The target is ADP-ribosylation factor, a small GTPase that helps control membrane traffic in cells; the sequence used here may be a single domain of it.

Target sequence: MGLYLSKLFEIFSSFGETPARIAMLGLDAAGKTTVLYKIKLNEVVTTIPTIGFNVETVSPIKGLTFTVWDVGGQKKIRNLWRHYYQNCDGLIYVVDSSDRERMDEAREELFDICESDEMTGVPIVVIANKQDLPGALRASDIVQKLELNKLCNRKWYVQAACATTGDGIFESMDNLARLVKEFKREHIR

The binder is a 64-residue miniprotein whose helices 1 and 2 both face the target.

Starting design: SEIAVALYKRTYRYYQRIILLELLKMDNPNNKEIRRAASREIRRLERLKARTYRMLMEQLDREQ

Computed backbone of the complex, before any changes:
């Protein structure tokens, strides 16, 4: 626990001198909440009355913001997405590697996100999650299924992961920090 | 429209609170009181989120 947290803290501290806004997106059930849990041991402060349950979170890193949302659903809400990823510096896209039936949907939603002006040039780390499940596609297969090579005007990286064990999460964040730093140097915000 | 944006932001706030409660349950695997209270609140918020989302879809239909 202590060494893992220290490594994550060092990574998150390396996002530079300016605030970093990270979007974590993906289809429902891809494992975004579990990834979020593994990235950061939030101290969730609670008061437990019978009603009016109060939940707060404490971020250990100043200036780092995570926005988490399920993508998919009706296309008429697409223009409303911009309210939650304006000034985005990096995208974490979580995919269920074992859910082959929804891979086309995941691709379509990713490309829709990338078409937004707010996401211009924003680097992407795809977390190919649930590698522990039978039939999970390898990272190279995810590259092909999501057609990531067609994302010519931005940098991307695919990391095989199992969020429930934490495998691949450190590597995902390490690569995200690198790409975000490169993006910030190249794009005045 | 301003109404659609407001409904979307409300839906998102419910979603965020649900995430926080799920994180709380993960942090407290052996505390039955906390887990039950969180589960009850999650169910309440899910109903609110669903209702607000329906209102959003209806509003967007009217704006077409």
């Amino acid at each position: 626990m202590g060494l893992y947290l220290s490594k994550l803290f060092e990574i998150f501290s390396s996002f530079g001198e300016t605030p970093a806004r990270i979007a974590m997106l993906g289809l429902d059930a891809a494992g975004k909440t579990t990834v979020l849990y593994k990235i950061k041991l939030n101290e969730v402060v609670t008061t437990i009355p019978t009603i009016g349950f109060n939940v707060e979170t404490v971020s250990p890193i100043k200036g780092l913001t995570f926005t988490v949302w399920d993508v998919g659903g009706q296309k008429k809400i697409r223009n409303l997405w911009r309210h939650y990823y304006q000034n985005c510096d990096g995208l974490i896209y979580v995919v269920d590697s074992s859910d082959r039936e929804r891979m086309d949907e995941a691709r379509e939603e990713l490309f829709d996100i990338c078409e937004s002006d707010e996401m211009t040039g924003v680097p992407i780390v795809v977390i190919a999650n649930k590698q522990d499940l039978p039939g999970a596609l390898r990272a190279s297969d995810i590259v092909q299924k999501l057609e990531l090579n067609k994302l010519c005007n931005r940098k991307w990286y695919v990391q095989a992961a199992c969020a429930t064990t934490g495998d691949g999460i450190f590597e995902s964040m390490d690569n995200l920090a690198r790409l975000v730093k490169e993006f910030k140097r190249e794009h005045i915000r | 429209s301003e109404i659609a944006v407001a409904l979307y932001k409300r839906t998102y706030r419910y979603y965020q609170r649900i995430i926080l409660l799920e994180l709380l349950k993960m942090d407290n695997p052996n505390n039955k009181e906390i887990r039950r209270a969180a589960s009850r609140e999650i169910r309440r918020l899910e109903r609110l989120k669903a209702r607000t989302y329906r209102m959003l879809m209806e509003q967007l239909d009217r704006e077409q």

In the starting model, helix 1 does most of the work. Near its beginning, the binder's V5 rests on the target's H83, and Y8 lies against W69, L80, W81 and Y84. Further along, Y12 meets T67, W69 and Y84, while Y15 covers V68, W69 and D70 and hydrogen-bonds to D70. I19 sits on V68, L20 on V55, and L21 and L24 on F53. Towards the helix end, L23 and M26 reach T33 and Y37, and D27 hydrogen-bonds to Y37. Helix 2 adds L56, M57 and L60 around Q74, K76, I77 and L80, with D61 in a salt bridge to K76. Both the structures and the verdicts on binding described here were computed by structure prediction; none was measured.

## Mutant 1: V5N

The swap replaced valine with asparagine near the start of helix 1, where V5 had rested on the target's H83. Mutant: V5N; predicted classification: strongly affinity-reducing. The best design so far remained the starting one. The model found no dependable placement for this mutant, so no new contacts can be read. Asparagine's polarity may suit this spot less well than valine's greasy surface.

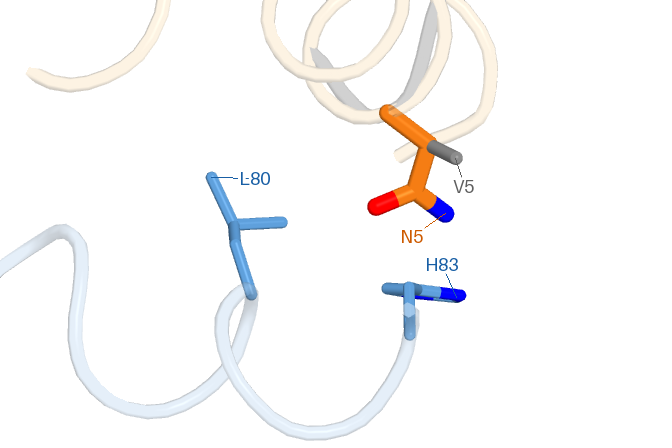
Close-up of V5N laid onto the earlier design's pose, with the old side chain in gray, the new one in orange and the target's L80 and H83 in blue. Here and below, any dashes link polar atoms that lie close in one sampled model; only those that persist from model to model count as bonds in the text.

## Mutant 2: Y12R

Position 12 lies mid-interface on helix 1, where the tyrosine had touched the target's T67, W69 and Y84. For binding to the target, Y12R was predicted to be beneficial, and it was carried forward. R12 hydrogen-bonded to T67 and Y85 while still lying against W69 and Y84. Elsewhere, Q16 gained V55 and M26 gained T34, while L21 lost F53 and M57 lost Q74 and I77. Arginine probably helped by pairing polar bonds with contact to the aromatic rings.

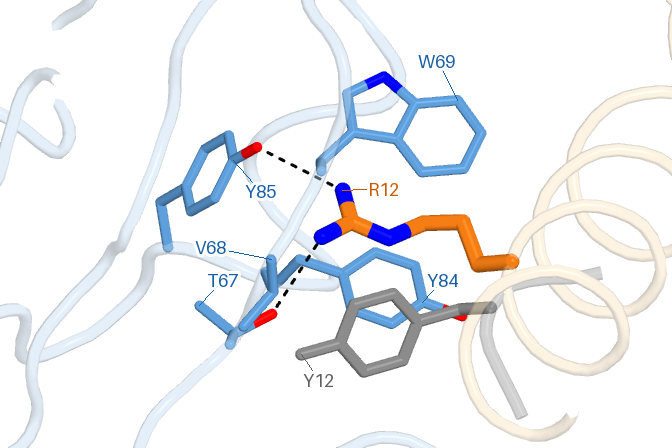
Close-up of Y12R with the target's T67, V68, W69, Y84 and Y85.

## Mutant 3: I19K/L23I

Two swaps were made together on helix 1. I19 had sat on the target's V68, and L23 on T33 and Y37. I19K/L23I was predicted to leave the binder's hold on the target much looser than that of the best design so far, which stayed in place. No trustworthy pose emerged, so there are no new contacts to compare. Putting a charged lysine against the apolar V68 is a plausible cause, but the pair does not show how much L23I contributed.

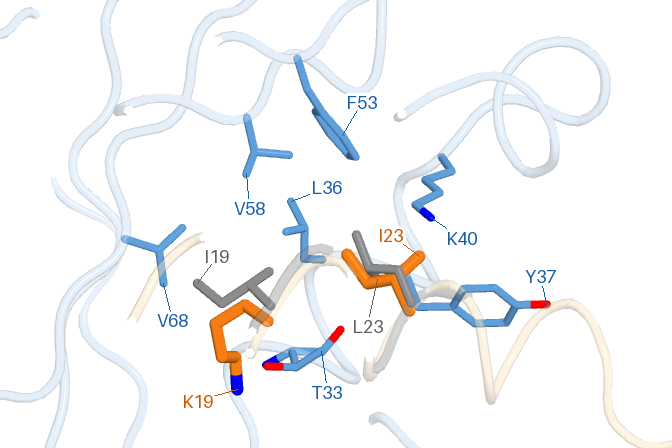
Close-up of I19K and L23I laid onto the earlier design's pose, with the target's T33, L36, Y37, K40, F53, V58 and V68.

## Mutant 4: Y8L/Q16V

Both swaps were on helix 1. Y8 had touched the target's I77, L80 and Y84, and Q16 had touched V55, E56 and T57. Mutant: Y8L/Q16V; predicted classification: affinity-enhancing. Both swaps were carried forward. L8 settled on L80, W81 and Y84, and V16 on V55 and E56. A4 gained L80, and R12 traded its bond to T67 for hydrogen bonds to the backbone of E56 and V68. V5 lost H83 and K9 lost Y84. Two more apolar side chains probably suited the greasy parts of this surface, though the gain cannot be divided between them.

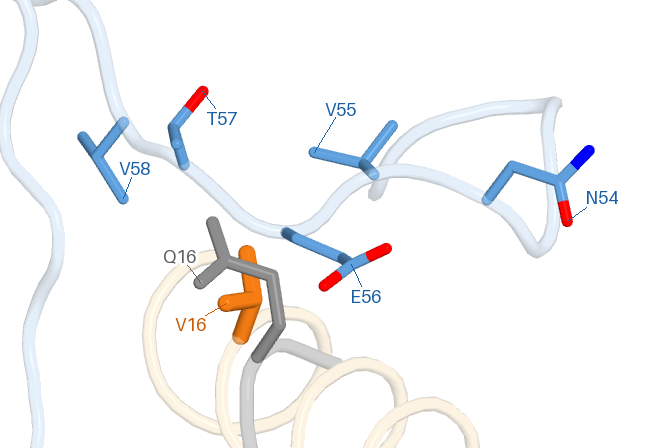
Close-up of Q16V with the target's N54, V55, E56, T57 and V58.

## Mutant 5: A4Y/L21I

A4 had rested on the target's L80, while L21 had only a marginal contact with P49. For binding to the target, A4Y/L21I was predicted to be very harmful, so neither swap was kept. The model could not place the mutant reliably, and its contacts remain unknown. Tyrosine is far larger than alanine and may have been too bulky beside L80, but the pairing leaves the share of L21I open.

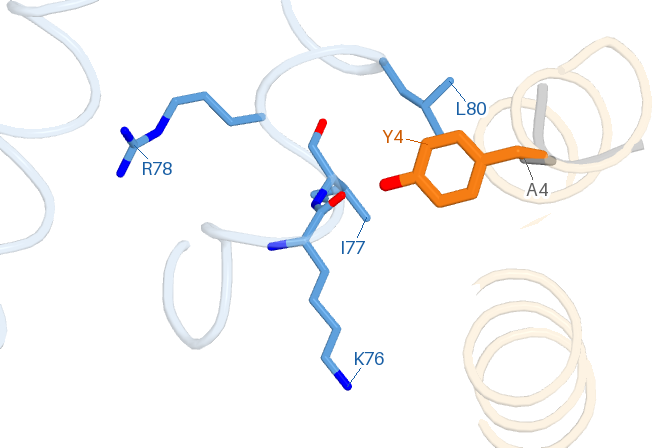
Close-up of A4Y laid onto the earlier design's pose, with the target's K76, I77, R78 and L80.

## Mutant 6: K9Y/D27L

These swaps lay far apart on helix 1. K9 had touched the target's E56, and D27 had hydrogen-bonded to Y37. The predicted hold of K9Y/D27L on the target was much looser than that of the best design so far, which was retained. Y9 still met E56, and L27 lay against Y37 and V45. However, A4 lost L80, L8 lost W81, and R12 lost its bond to the backbone of V68. Leucine cannot replace aspartate's hydrogen bond, and tyrosine lacks lysine's positive charge near E56; either change could have contributed.

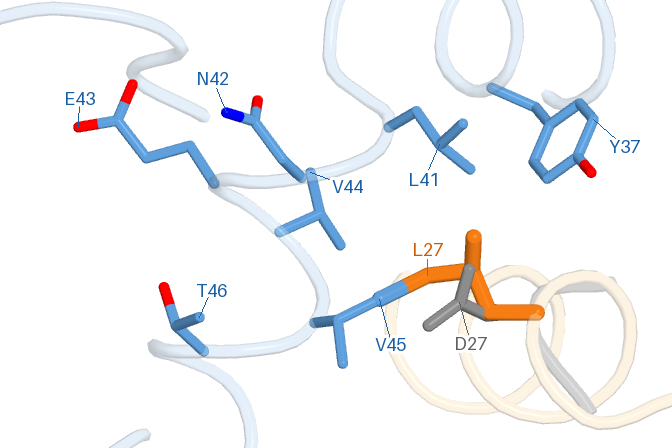
Close-up of D27L with the target's Y37, L41, N42, E43, V44, V45 and T46.

## Mutant 7: Y15W

Y15 had been a central residue of helix 1, covering the target's V68, W69 and D70 and hydrogen-bonding to both the side chain and the backbone of D70. Mutant: Y15W; predicted classification: strongly affinity-reducing. The tyrosine was therefore kept. W15 touched only D70 and made no hydrogen bond there, and L8 lost W81. Tryptophan is bulkier and lacks tyrosine's hydroxyl, which probably explains the poor exchange.

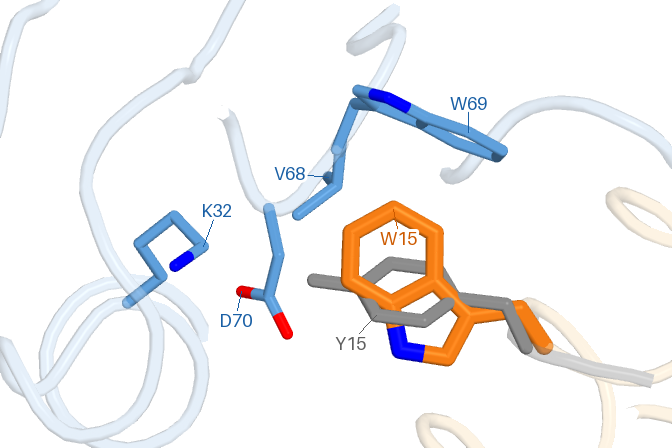
Close-up of Y15W with the target's K32, V68, W69 and D70.

## Mutant 8: I19K/D61A

I19 had again sat on the target's V68, while D61 on helix 2 had formed a salt bridge with K76. For binding to the target, I19K/D61A was predicted to be very harmful, and both original residues stayed. K19 hydrogen-bonded to T33 but no longer covered V68, and A61 came only marginally near K76. The likely cost was the loss of an apolar contact and a charge pair, in proportions the mutant cannot reveal.

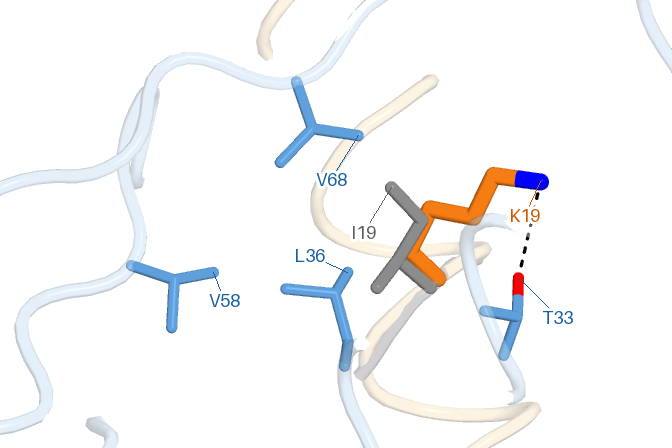
Close-up of I19K with the target's T33, L36, V58 and V68.

## Mutant 9: L8N/L60F

L8 had lain against the target's L80, W81 and Y84, and L60 on helix 2 against K76, I77 and L80. L8N/L60F was predicted to bind with a far looser hold than the best design so far, which was left unchanged. With no reliable pose, the new contacts are unknown. Polar asparagine is a poor match for the apolar and aromatic surface under position 8, but L60F may also have played a part.

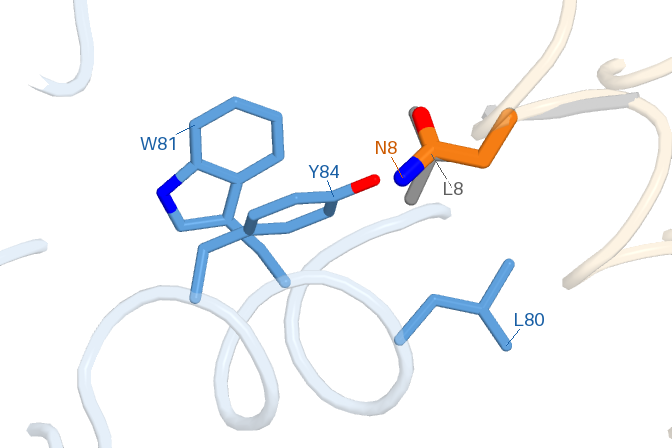
Close-up of L8N laid onto the earlier design's pose, with the target's L80, W81 and Y84.

## Mutant 10: I19Y

This swap changed position 19 alone, where isoleucine had rested on the target's V68. Mutant: I19Y; predicted classification: strongly affinity-reducing. Isoleucine was retained. Once more the model gave no dependable placement, so the contacts offer no direct explanation. Tyrosine is larger and more polar than isoleucine, and either property could have made it a poor neighbor for V68.

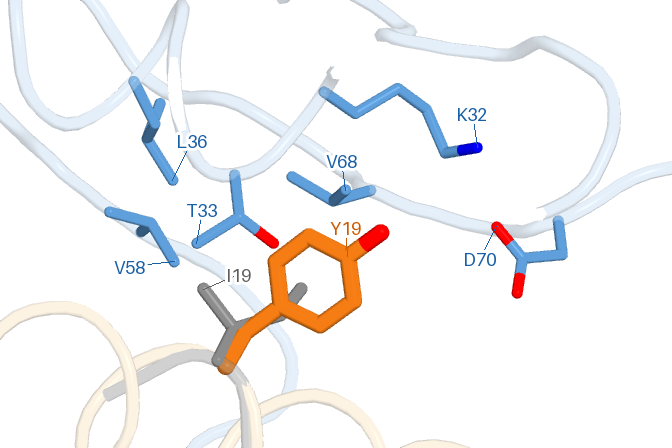
Close-up of I19Y with the target's K32, T33, L36, V58, V68 and D70.

## Mutant 11: L8A/L20M

L8 had covered the target's L80, W81 and Y84, while L20 had no steady contact with the target. For binding to the target, L8A/L20M was predicted to be harmful, and it was set aside. A8 kept L80 and W81 but lost Y84, and M20 reached V58. Y53 gained I77 and L56 gained L80, whereas A4 lost L80. Alanine's small side chain probably covered too little surface at position 8, although the effect of L20M was not isolated.

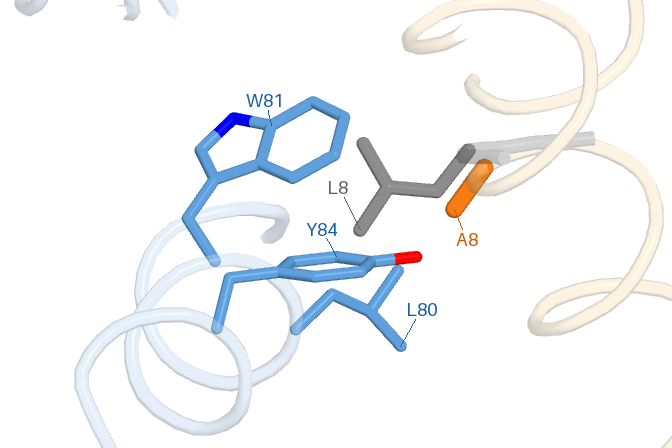
Close-up of L8A with the target's L80, W81 and Y84.

## Mutant 12: A4V/V5P

A4 had rested on the target's L80, and V5 had only a marginal contact with the same residue. A4V/V5P was predicted to leave the binder's hold about as it was in the best design so far, and neither swap was adopted. V4 stayed on L80, while P5 had no steady contact. Y53 gained I77 and L60 lost it. The retained contact at position 4 and the slight role of position 5 fit the small effect.

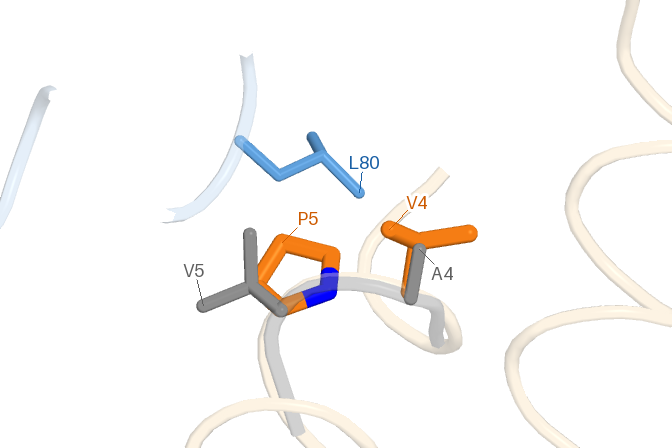
Close-up of A4V and V5P with the target's L80.

## Mutant 13: L56F/L60H

Both swaps were on helix 2, where L56 had touched the target's I77 and L60 had touched K76, I77 and L80. Mutant: L56F/L60H; predicted classification: strongly affinity-reducing. Both leucines were kept. F56 met I77 and L80, and H60 hydrogen-bonded to the backbone of K76 while touching I77 and L80. Y53 also gained I77, but A4 and L8 lost L80, and R17 lost F53. The new local contacts do not explain the drop; the losses on helix 1 may be part of it.

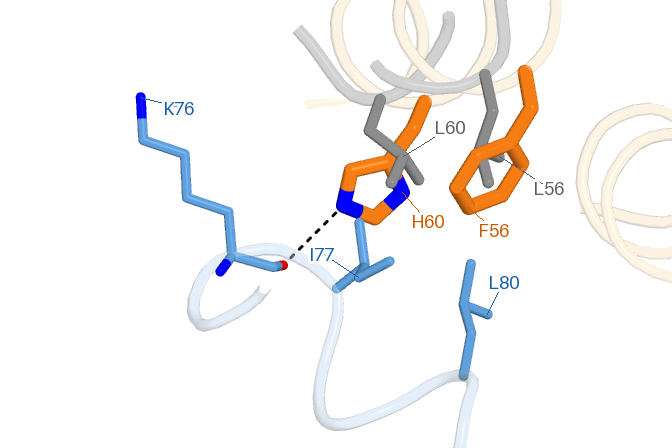
Close-up of L56F and L60H with the target's K76, I77 and L80.

## Mutant 14: L23V

L23, near the end of helix 1, had touched the target's T33 and Y37. For binding to the target, L23V was predicted to be beneficial, and it was carried forward. V23 met Y37, L41 and N42, giving up T33. Elsewhere, K9 formed a salt bridge with E56, L20 reached L41 and L21 reached I48. Valine's smaller size may have allowed a better fit here.

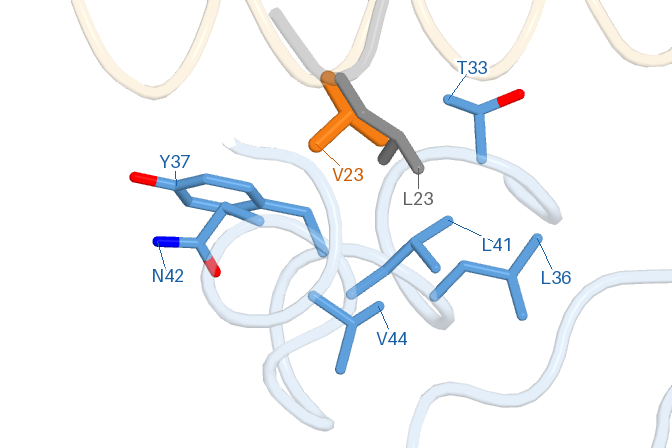
Close-up of L23V with the target's T33, L36, Y37, L41, N42 and V44.

## Mutant 15: Y53H

Y53 on helix 2 had made only marginal contact with the target's W69, G73, Q74 and I77. With Y53H, the predicted hold on the target was about as tight as in the best design so far, which was not replaced. H53 came marginally near Q74 alone. K9 lost its salt bridge with E56 and T11 lost W69, so the contacts do not clearly account for the even result.

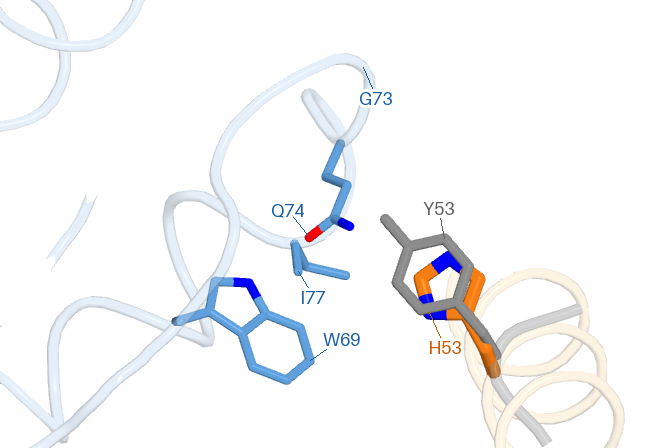
Close-up of Y53H with the target's W69, G73, Q74 and I77.

## Mutant 16: E22Y

E22 on helix 1 had only a marginal contact with the target's T33. Mutant: E22Y; predicted classification: affinity-neutral. The swap was not adopted. Y22 remained just as marginal to T33, while V23 lost Y37. A position with so little contact probably has little influence on binding.

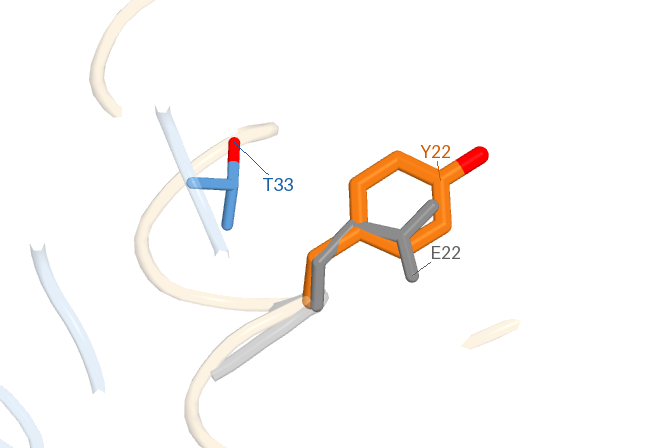
Close-up of E22Y with the target's T33.

## The final design and what the target wants

The best design overall was the one reached with L23V. It carries Y8L, Y12R, Q16V and L23V, and its predicted binding is far better than the start's.

Final design: SEIAVALLKRTRRYYVRIILLEVLKMDNPNNKEIRRAASREIRRLERLKARTYRMLMEQLDREQ

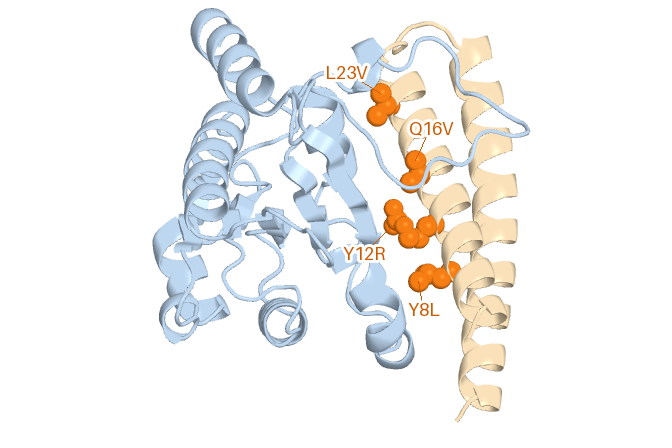
The whole final complex, with the target in pale blue, the binder in pale orange and the side chains that differ from the start as orange spheres.

The predictions favor a helix 1 that matches greasy side chains to the target's apolar patches and places polar groups where they can bond. Position 8 needs a mid-sized apolar residue against L80, W81 and Y84: leucine was part of a gain, while mutants with alanine or asparagine there fared worse, each alongside a second swap. Position 12 favors arginine, which can lie against aromatic residues and hydrogen-bond to the target. Position 15 favors tyrosine, for its contact with V68 and W69 and its bonds to D70; tryptophan alone was costly.

Position 19 is best left as isoleucine over V68. Tyrosine failed there by itself, and lysine failed in two pairs. Position 23 favors valine near Y37, L41 and N42. Valine at 16 came with a gain, but its own share is unknown.

On helix 2, it seems prudent to keep L56 and L60 near I77 and L80, and D61 paired with K76, although these positions were tested only in combinations. The same caution applies to K9 near E56 and D27 near Y37. Position 4 seems to accept alanine or valine, while tyrosine there appeared only in a poor pair. Positions 22 and 53 tolerated the swaps tried.

What to avoid, then, is polarity or charge against the apolar patches, excess bulk at position 19, and the loss of tyrosine's bonds at position 15.